A binder at this site had to meet two kinds of surface at once: a helix on which charged glutamates lay beside nonpolar alanine and leucine, and an adjoining loop that offered proline rings and exposed backbone. The problem was to cover the nonpolar groups without stranding polar ones away from water or a partner. The target was a transcriptional repressor from Candidatus Ornithospirochaeta, possibly a single domain of it, and the binder was a nanobody. All structures and outcomes described here were computed, not measured.

Target sequence: MSSYNTHQRSGIISFFEEHKDSSYTSEELLALLPDIPKSTLYRLLSKLKEEGIITESGNEGRSALYRYQGRGCPEHMHIRCRECGKTEHLDEETTKLIEKLVASDSGFEALNSTIFEGICEECRRKGR

Starting nanobody: EVQLVESGGGLVQAGGSLRLSCAASGSTISDYNTGWYRQAPGKQRVVVASITPSGITVYSNSVKGRFTISRDNAKNTVYLQMNSLKPEDTAVYYCWLKTDSDNLYWGQGTQVTVSS

The predicted pose of the binder on its target:
């Protein structure tokens, strides 16, 4: 499987994670994710549905709607590579430690929906 | 050949408004998905708002309720009305158009800077 598919897959997942309270038709997703080729988007939506990351609901005579299902990661913050879009979640212990440190330093409550930006090991090795 | 020219950017205080314009030539904007990207300093380019040939508008959550995309087919121009601007809206804004052959065209961009 090419790194293109992994990068595009991560981008779609990040989109849905940022839009958890919303549902979209495939036509709307094509317009919101214009840098993903049409056939690639449909294939990845099918794969993500199979994996339980998104759900598809449709009524007779209406376009199918896609929405984030998730795998129940409300306990974890995420980190995204700004170069390739790879997204990982921080483990629960690390997330809780960050929450404590941010509160201690600033008085802010860091939200578990937080997505950090960084540069993944692969991109750092390439000099990105 | 498709060409897109953005205008309307500038410096504005938080809470203010701006209206961006994107004039297209070499293609009819009402035939294709069109919209706006933005790229903040040190960040990846992300989609802001889109309008489909049928007139369906879609927005990223970060701008929903504050920004409105529209188009004027007679002028072959797409607009982005940006209200209630925040410092995090600071970015270069690019107009884009995607053809049926999956070709994505975009302009040179227009800078929007929102001061606190």
């Amino acid at each position: 499987m090419s790194s293109y598919n992994t990068h595009q897959r991560s981008g779609i997942i990040s989109f849905f994670e940022e839009h958890k309270d919303s549902s979209y038709t495939s036509e709307e997703l094509l317009a919101l994710l214009p840098d993903i080729p049409k056939s690639t988007l449909y294939r990845l939506l099918s794969k993500l549905k199979e994996e339980g990351i998104i759900t598809e609901s449709g009524n007779e005579g209406r376009s199918a709607l896609y929405r984030y299902q998730g795998r129940g990661c409300p306990e974890h913050m995420h980190i995204r590579c700004r170069e390739c879009g790879k997204t990982e979640h921080l483990d629960e212990e690390t997330t809780k430690l960050i929450e404590k440190l941010v509160a201690s330093d600033s008085g802010f409550e860091a939200l578990n929906s937080t997505i950090f930006e960084g540069i993944c090991e692969e991109c750092r090795r390439k000099g990105r | 050949e498709v060409q897109l020219v953005e205008s309307g950017g500038g410096l504005v205080q938080a809470g203010g408004s701006l209206r961006l314009s994107c004039a297209a030539s070499g293609s009819t904007i009402s035939d294709y998905n069109t919209g706006w990207y933005r790229q903040a300093p040190g960040k990846q380019r992300v989609v802001v708002a889109s309008i489909t040939p049928s007139g369906i508008t879609v927005y990223s959550n970060s701008v929903k309720g504050r920004f409105t995309i529209s188009r004027d087919n007679a002028k072959n121009t797409v607009y982005l009305q940006m209200n209630s601007l925040k410092p995090e809206d600071t970015a270069v804004y690019y107009c884009w158009l995607k053809t049926d052959s999956d070709n994505l065209y975009w302009g040179q961009g227009t800078q929007v800077t929102v001061s606190s």

Residues were numbered sequentially along each chain, not by an antibody scheme. Each mutant was built on and compared with the template, the best design so far, initially the starting nanobody.

## Mutant 1: K98T+D102I

In the binder's CDR3, K98 lay against target P34 and hydrogen-bonded to the backbone of P34 and I36, while D102 met target P37 and the backbone of K38. Replacing both was predicted to destabilize the complex severely. No reliable binding mode emerged, probably because threonine lacks lysine's reach and an isoleucine side chain cannot form hydrogen bonds.

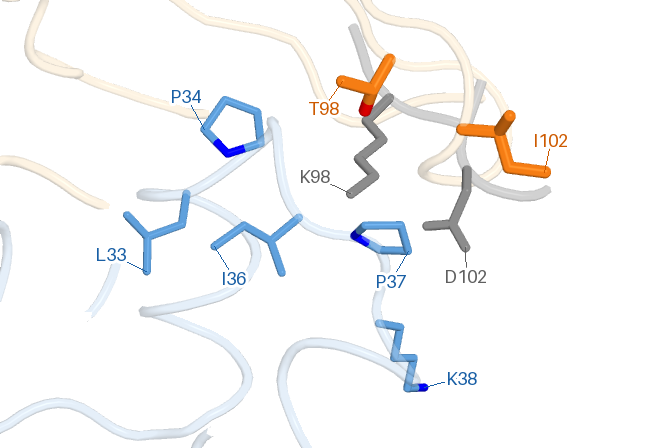
K98T+D102I beside target L33, P34, I36, P37 and K38, with old side chains gray, new ones orange and target residues blue. These views use one predicted model apiece and draw its polar contacts as dashes; the description keeps to bonds found in a majority of the models.

## Mutant 2: S50N+T52I+Y59V+W96Y

Binder S50 hydrogen-bonded to the backbone of target A31, T52 rested on target E27, Y59 grazed target L32, and W96 covered target A31 and P34. The mutant scored far below the template and could not be placed with confidence. Crowding at the helix or loss of the broad indole ring may have been responsible.

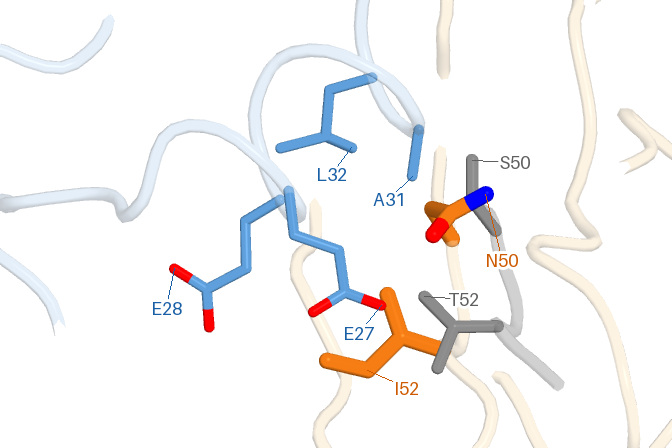
S50N+T52I near target E27, E28, A31 and L32.

## Mutant 3: P53S+S101D

Neither P53 in CDR2 nor S101 in CDR3 touched the target consistently. This pair of mutations ranked higher and was carried into the template. The new residues also stayed clear, and binder N33 lost its contact with target A31, so the contacts did not explain the gain.

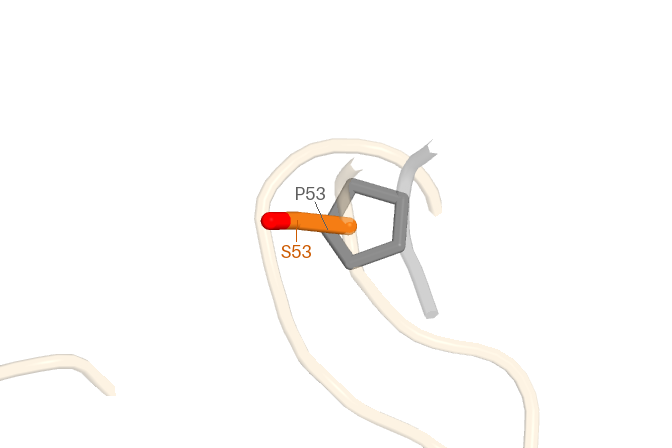
P53S, with no target residue close enough to draw.

## Mutant 4: S50G+V58L

Binder S50 sat against target A31 and bonded to its backbone, while V58 lay across target E28 and L32. The mutant was predicted to bind better and became the template.

L58 kept valine's partners, whereas G50 only brushed target A31. Binder N33 regained target A31, framework Y37 bonded to the backbone of target L32, and framework V47 reached target F15, although binder T52 lost its packing and hydrogen bond with target E27. Removing the serine side chain may have let the helix settle toward the framework, but leucine's added bulk could also have contributed.

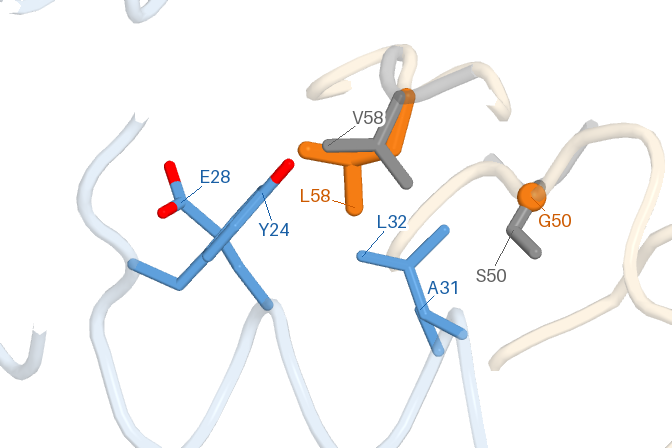
S50G+V58L near target Y24, E28, A31 and L32, with the old binder laid onto the new pose.

## Mutant 5: T52S+L58M

Binder T52 now only skimmed target E27 and A31, and L58 covered target E28 and L32. The double mutant ranked much lower, with no dependable docking geometry. Trading branched side chains for more flexible ones perhaps loosened the fit against the helix.

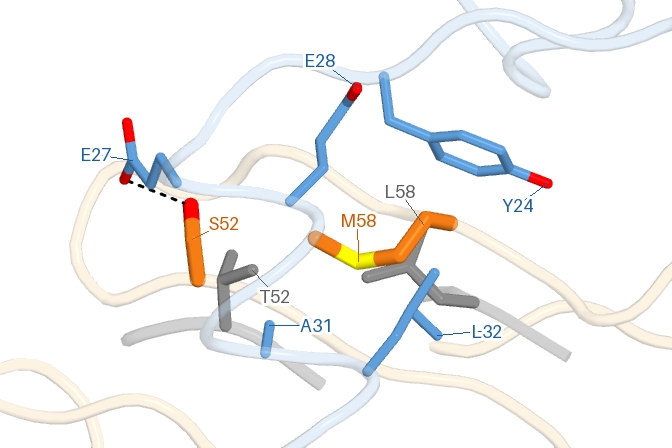
T52S+L58M beside target Y24, E27, E28, A31 and L32.

## Mutant 6: G50F+L58E

Binder G50 lay just within reach of target A31, with L58 on target E28 and L32. Together the mutations were predicted to be highly damaging, and the binder's position became uncertain. Phenylalanine probably lacked room, and the new carboxylate would have faced like charge on target E28.

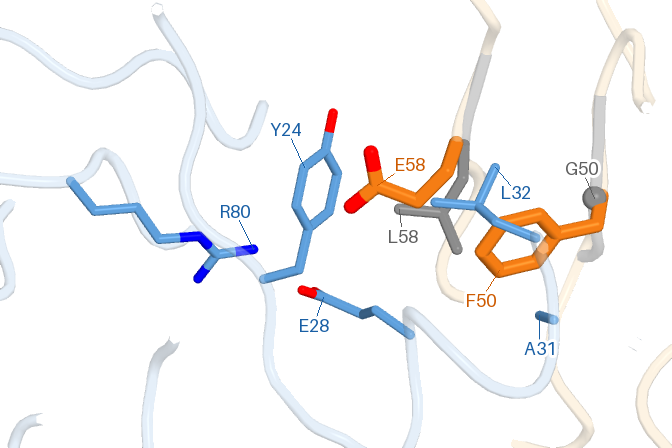
G50F+L58E laid onto the template's pose, near target Y24, E28, A31, L32 and R80.

## Mutant 7: T28K+I29V+T57L+N103D

These binder positions, spread over all three CDRs, had no persistent target partners. The mutant scored above the template and replaced it. None of the new residues made steady contact either, but binder T52 again rested on target E27. An indirect effect on loop shape was plausible, though no single mutation could be credited.

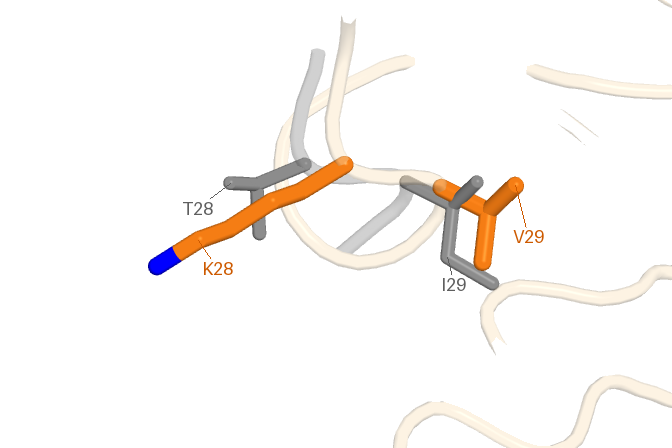
T28K+I29V, with no target residue near enough to show.

## Mutant 8: N33L+I51W+I56Y+D102V

Binder N33 met target A31, which I51 touched lightly; I56 leaned on target E28, and D102 engaged target P37 and K38. This combination was predicted to bind much worse and gave no well-defined complex. Likely causes included aromatic bulk in CDR2 and loss of the aspartate's hydrogen bond to the target backbone.

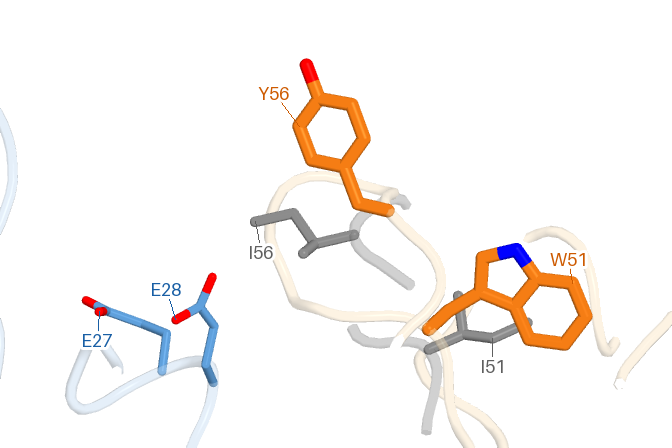
I51W+I56Y beside target E27 and E28.

## Mutant 9: G50S+D103N

Two binder residues reverted to their starting identities: G50, which grazed target A31, and D103, which had no steady partner. The mutant ranked lower, and the template was kept.

S50 recovered its packing and backbone hydrogen bond with target A31, while N103 remained out of contact. An added hydrogen bond thus did not guarantee a better design, perhaps because a hydroxyl needs space and must shed water to form one. The result agreed with mutant 4 in pointing to glycine, although neither changed position 50 alone.

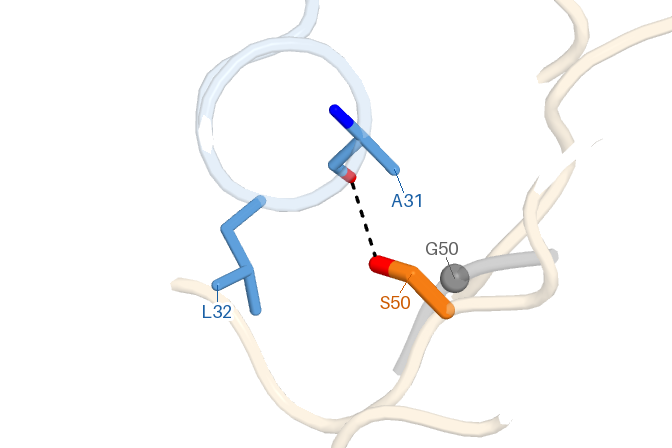
G50S next to target A31 and L32.

## Mutant 10: G50D+T52S+S54T+I56V

Along CDR2, G50 bordered target A31, T52 and I56 lay on target E27 and E28 respectively, and S54 hydrogen-bonded to that same E27. Changing them together was predicted to destabilize the complex greatly. No trustworthy arrangement was found; an aspartate beside an already acidic helix was one plausible cause.

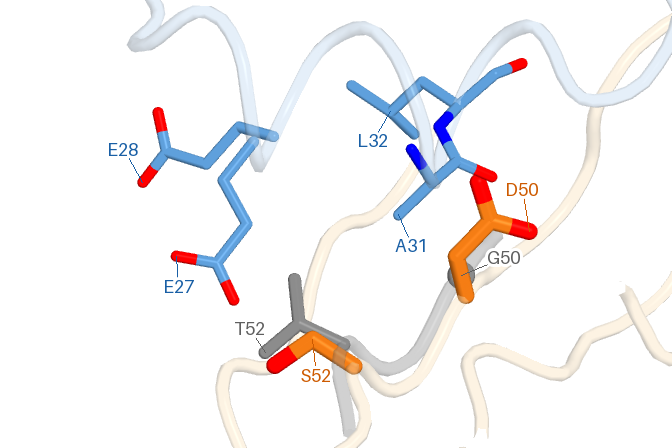
G50D+T52S near target E27, E28, A31 and L32.

## Mutant 11: G50E+D102S

Binder G50 faced target A31, while D102 touched target P37 and bonded to the backbone of K38. The pair scored well below the template, by a wide margin, leaving the interface unresolved. Glutamate may have crowded the helix, and serine may have been too short to keep the aspartate's bond.

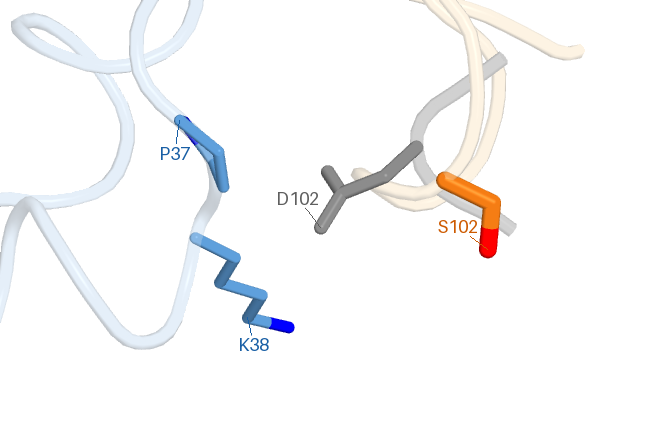
D102S laid onto the template's pose, beside target P37 and K38.

## Mutant 12: T52W+L58Y

Aromatic residues replaced binder T52, on target E27, and L58, on target E28 and L32. Much worse binding was predicted, without a convincing orientation. The rings were probably too large for the space between CDR2 and the helix.

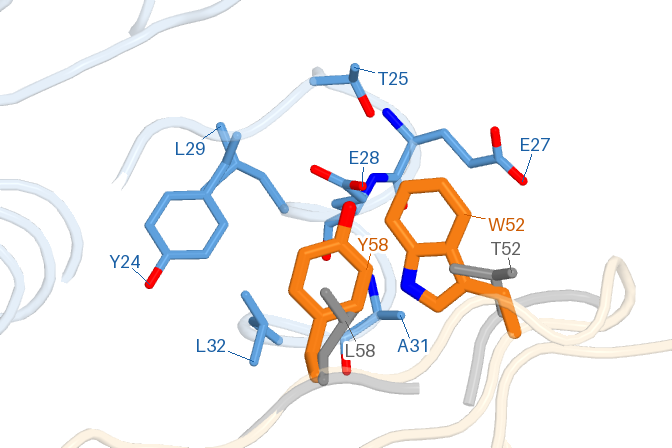
T52W+L58Y laid onto the template's pose, among target residues including E27, E28, A31 and L32.

## Mutant 13: T52K+W96I

Binder T52 adjoined target E27, and W96 spanned target A31 and P34. This mutant ranked far lower and had no reliable placement. Lysine could in principle have paired with the glutamate, but any attraction was apparently outweighed by its bulk or by loss of the indole bridging helix and loop.

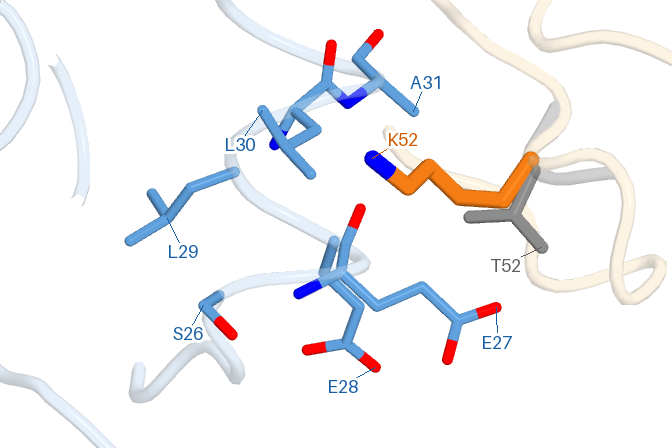
T52K laid onto the template's pose, along target S26 through A31.

## Mutant 14: G50F+L58I+Y59R+L104I

Binder G50 and Y59 made glancing contact with target A31 and H19 respectively; L58 covered target E28 and L32, and L104 covered target P34 and D35. The set was predicted to be severely damaging, and its contacts could not be assigned. As in mutant 6, phenylalanine at position 50 was a suspect, though not an isolated one.

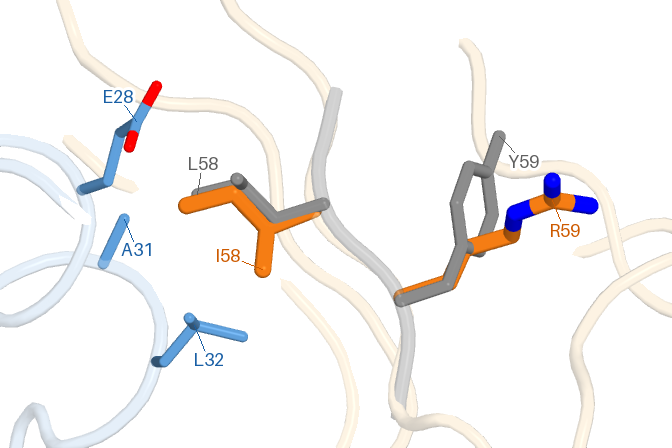
L58I+Y59R laid onto the template's pose, near target E28, A31 and L32.

## Mutant 15: T52G+I56L

Binder T52 and I56 rested on the neighboring target glutamates E27 and E28. Their replacements scored far below the template, with no clear binding mode. Both original residues branch at the beta carbon, and losing that stiffness and shape may have unsettled CDR2.

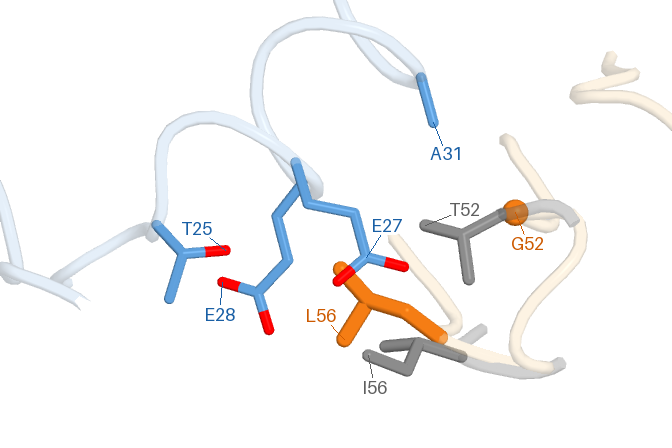
T52G+I56L laid onto the template's pose, beside target T25, E27, E28 and A31.

## Mutant 16: T52V+I56T+Y59R+L104Y

Binder T52 and I56 met target E27 and E28, Y59 skimmed target H19, and L104 lay over target P34 and D35. The mutant was predicted to bind far worse, and no credible complex resulted. Exchanging polar and nonpolar character at positions 52 and 56 could have spoiled the fit, as could either larger residue.

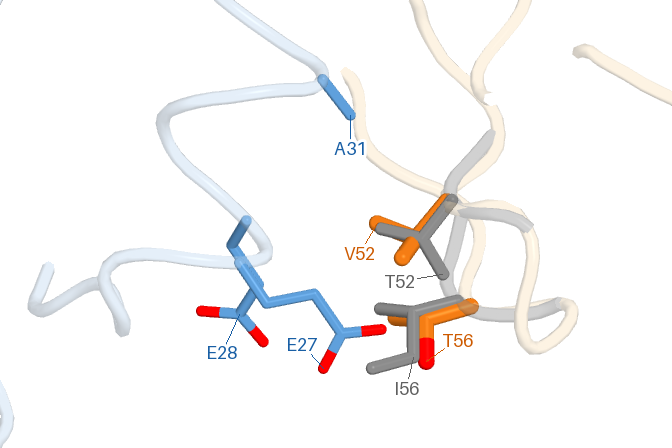
T52V+I56T laid onto the template's pose, near target E27, E28 and A31.

## What the site asked of a binder

The best design was mutant 7, which ranked far higher than the starting nanobody and carried T28K+I29V+S50G+P53S+T57L+V58L+S101D+N103D.

Final sequence: EVQLVESGGGLVQAGGSLRLSCAASGSKVSDYNTGWYRQAPGKQRVVVAGITSSGILLYSNSVKGRFTISRDNAKNTVYLQMNSLKPEDTAVYYCWLKTDDDDLYWGQGTQVTVSS

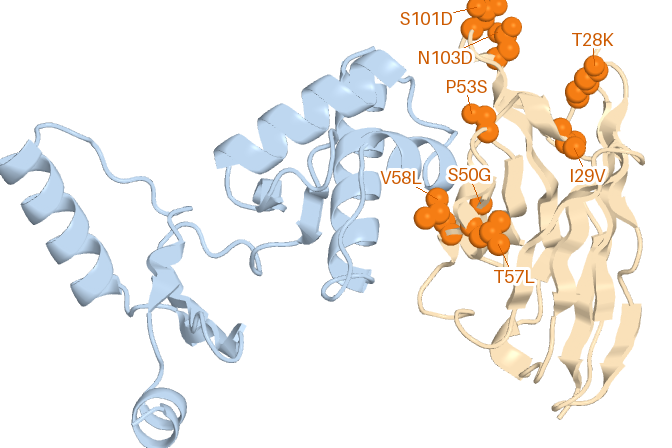
The whole final complex, with the target pale blue, the binder pale orange and side chains that differ from the start as orange spheres.

Along the target loop, the predictions favored polar side chains able to reach backbone, as binder K98 and D102 did, with nonpolar cover for target P34 from binder Y37, W96 and L104. The framework also carried part of the interface, with V47 on target F15 and L32, and N61 hydrogen-bonded to target E18 and H19.

Against the helix, the favored binder had glycine at 50, a compact threonine at 52, a serine at 54 bonded to target E27, and branched aliphatic residues at 56 and 58 over target E28, with leucine at 58 also covering target L32. Gains also came from positions outside the contact surface.

The predictions disfavored combinations that put bulk or negative charge at binder position 50, introduced aromatic rings into CDR2, or replaced T52, W96, K98, D102 or L104. Because every mutant combined mutations, these preferences were better established for groups of residues than for any one position.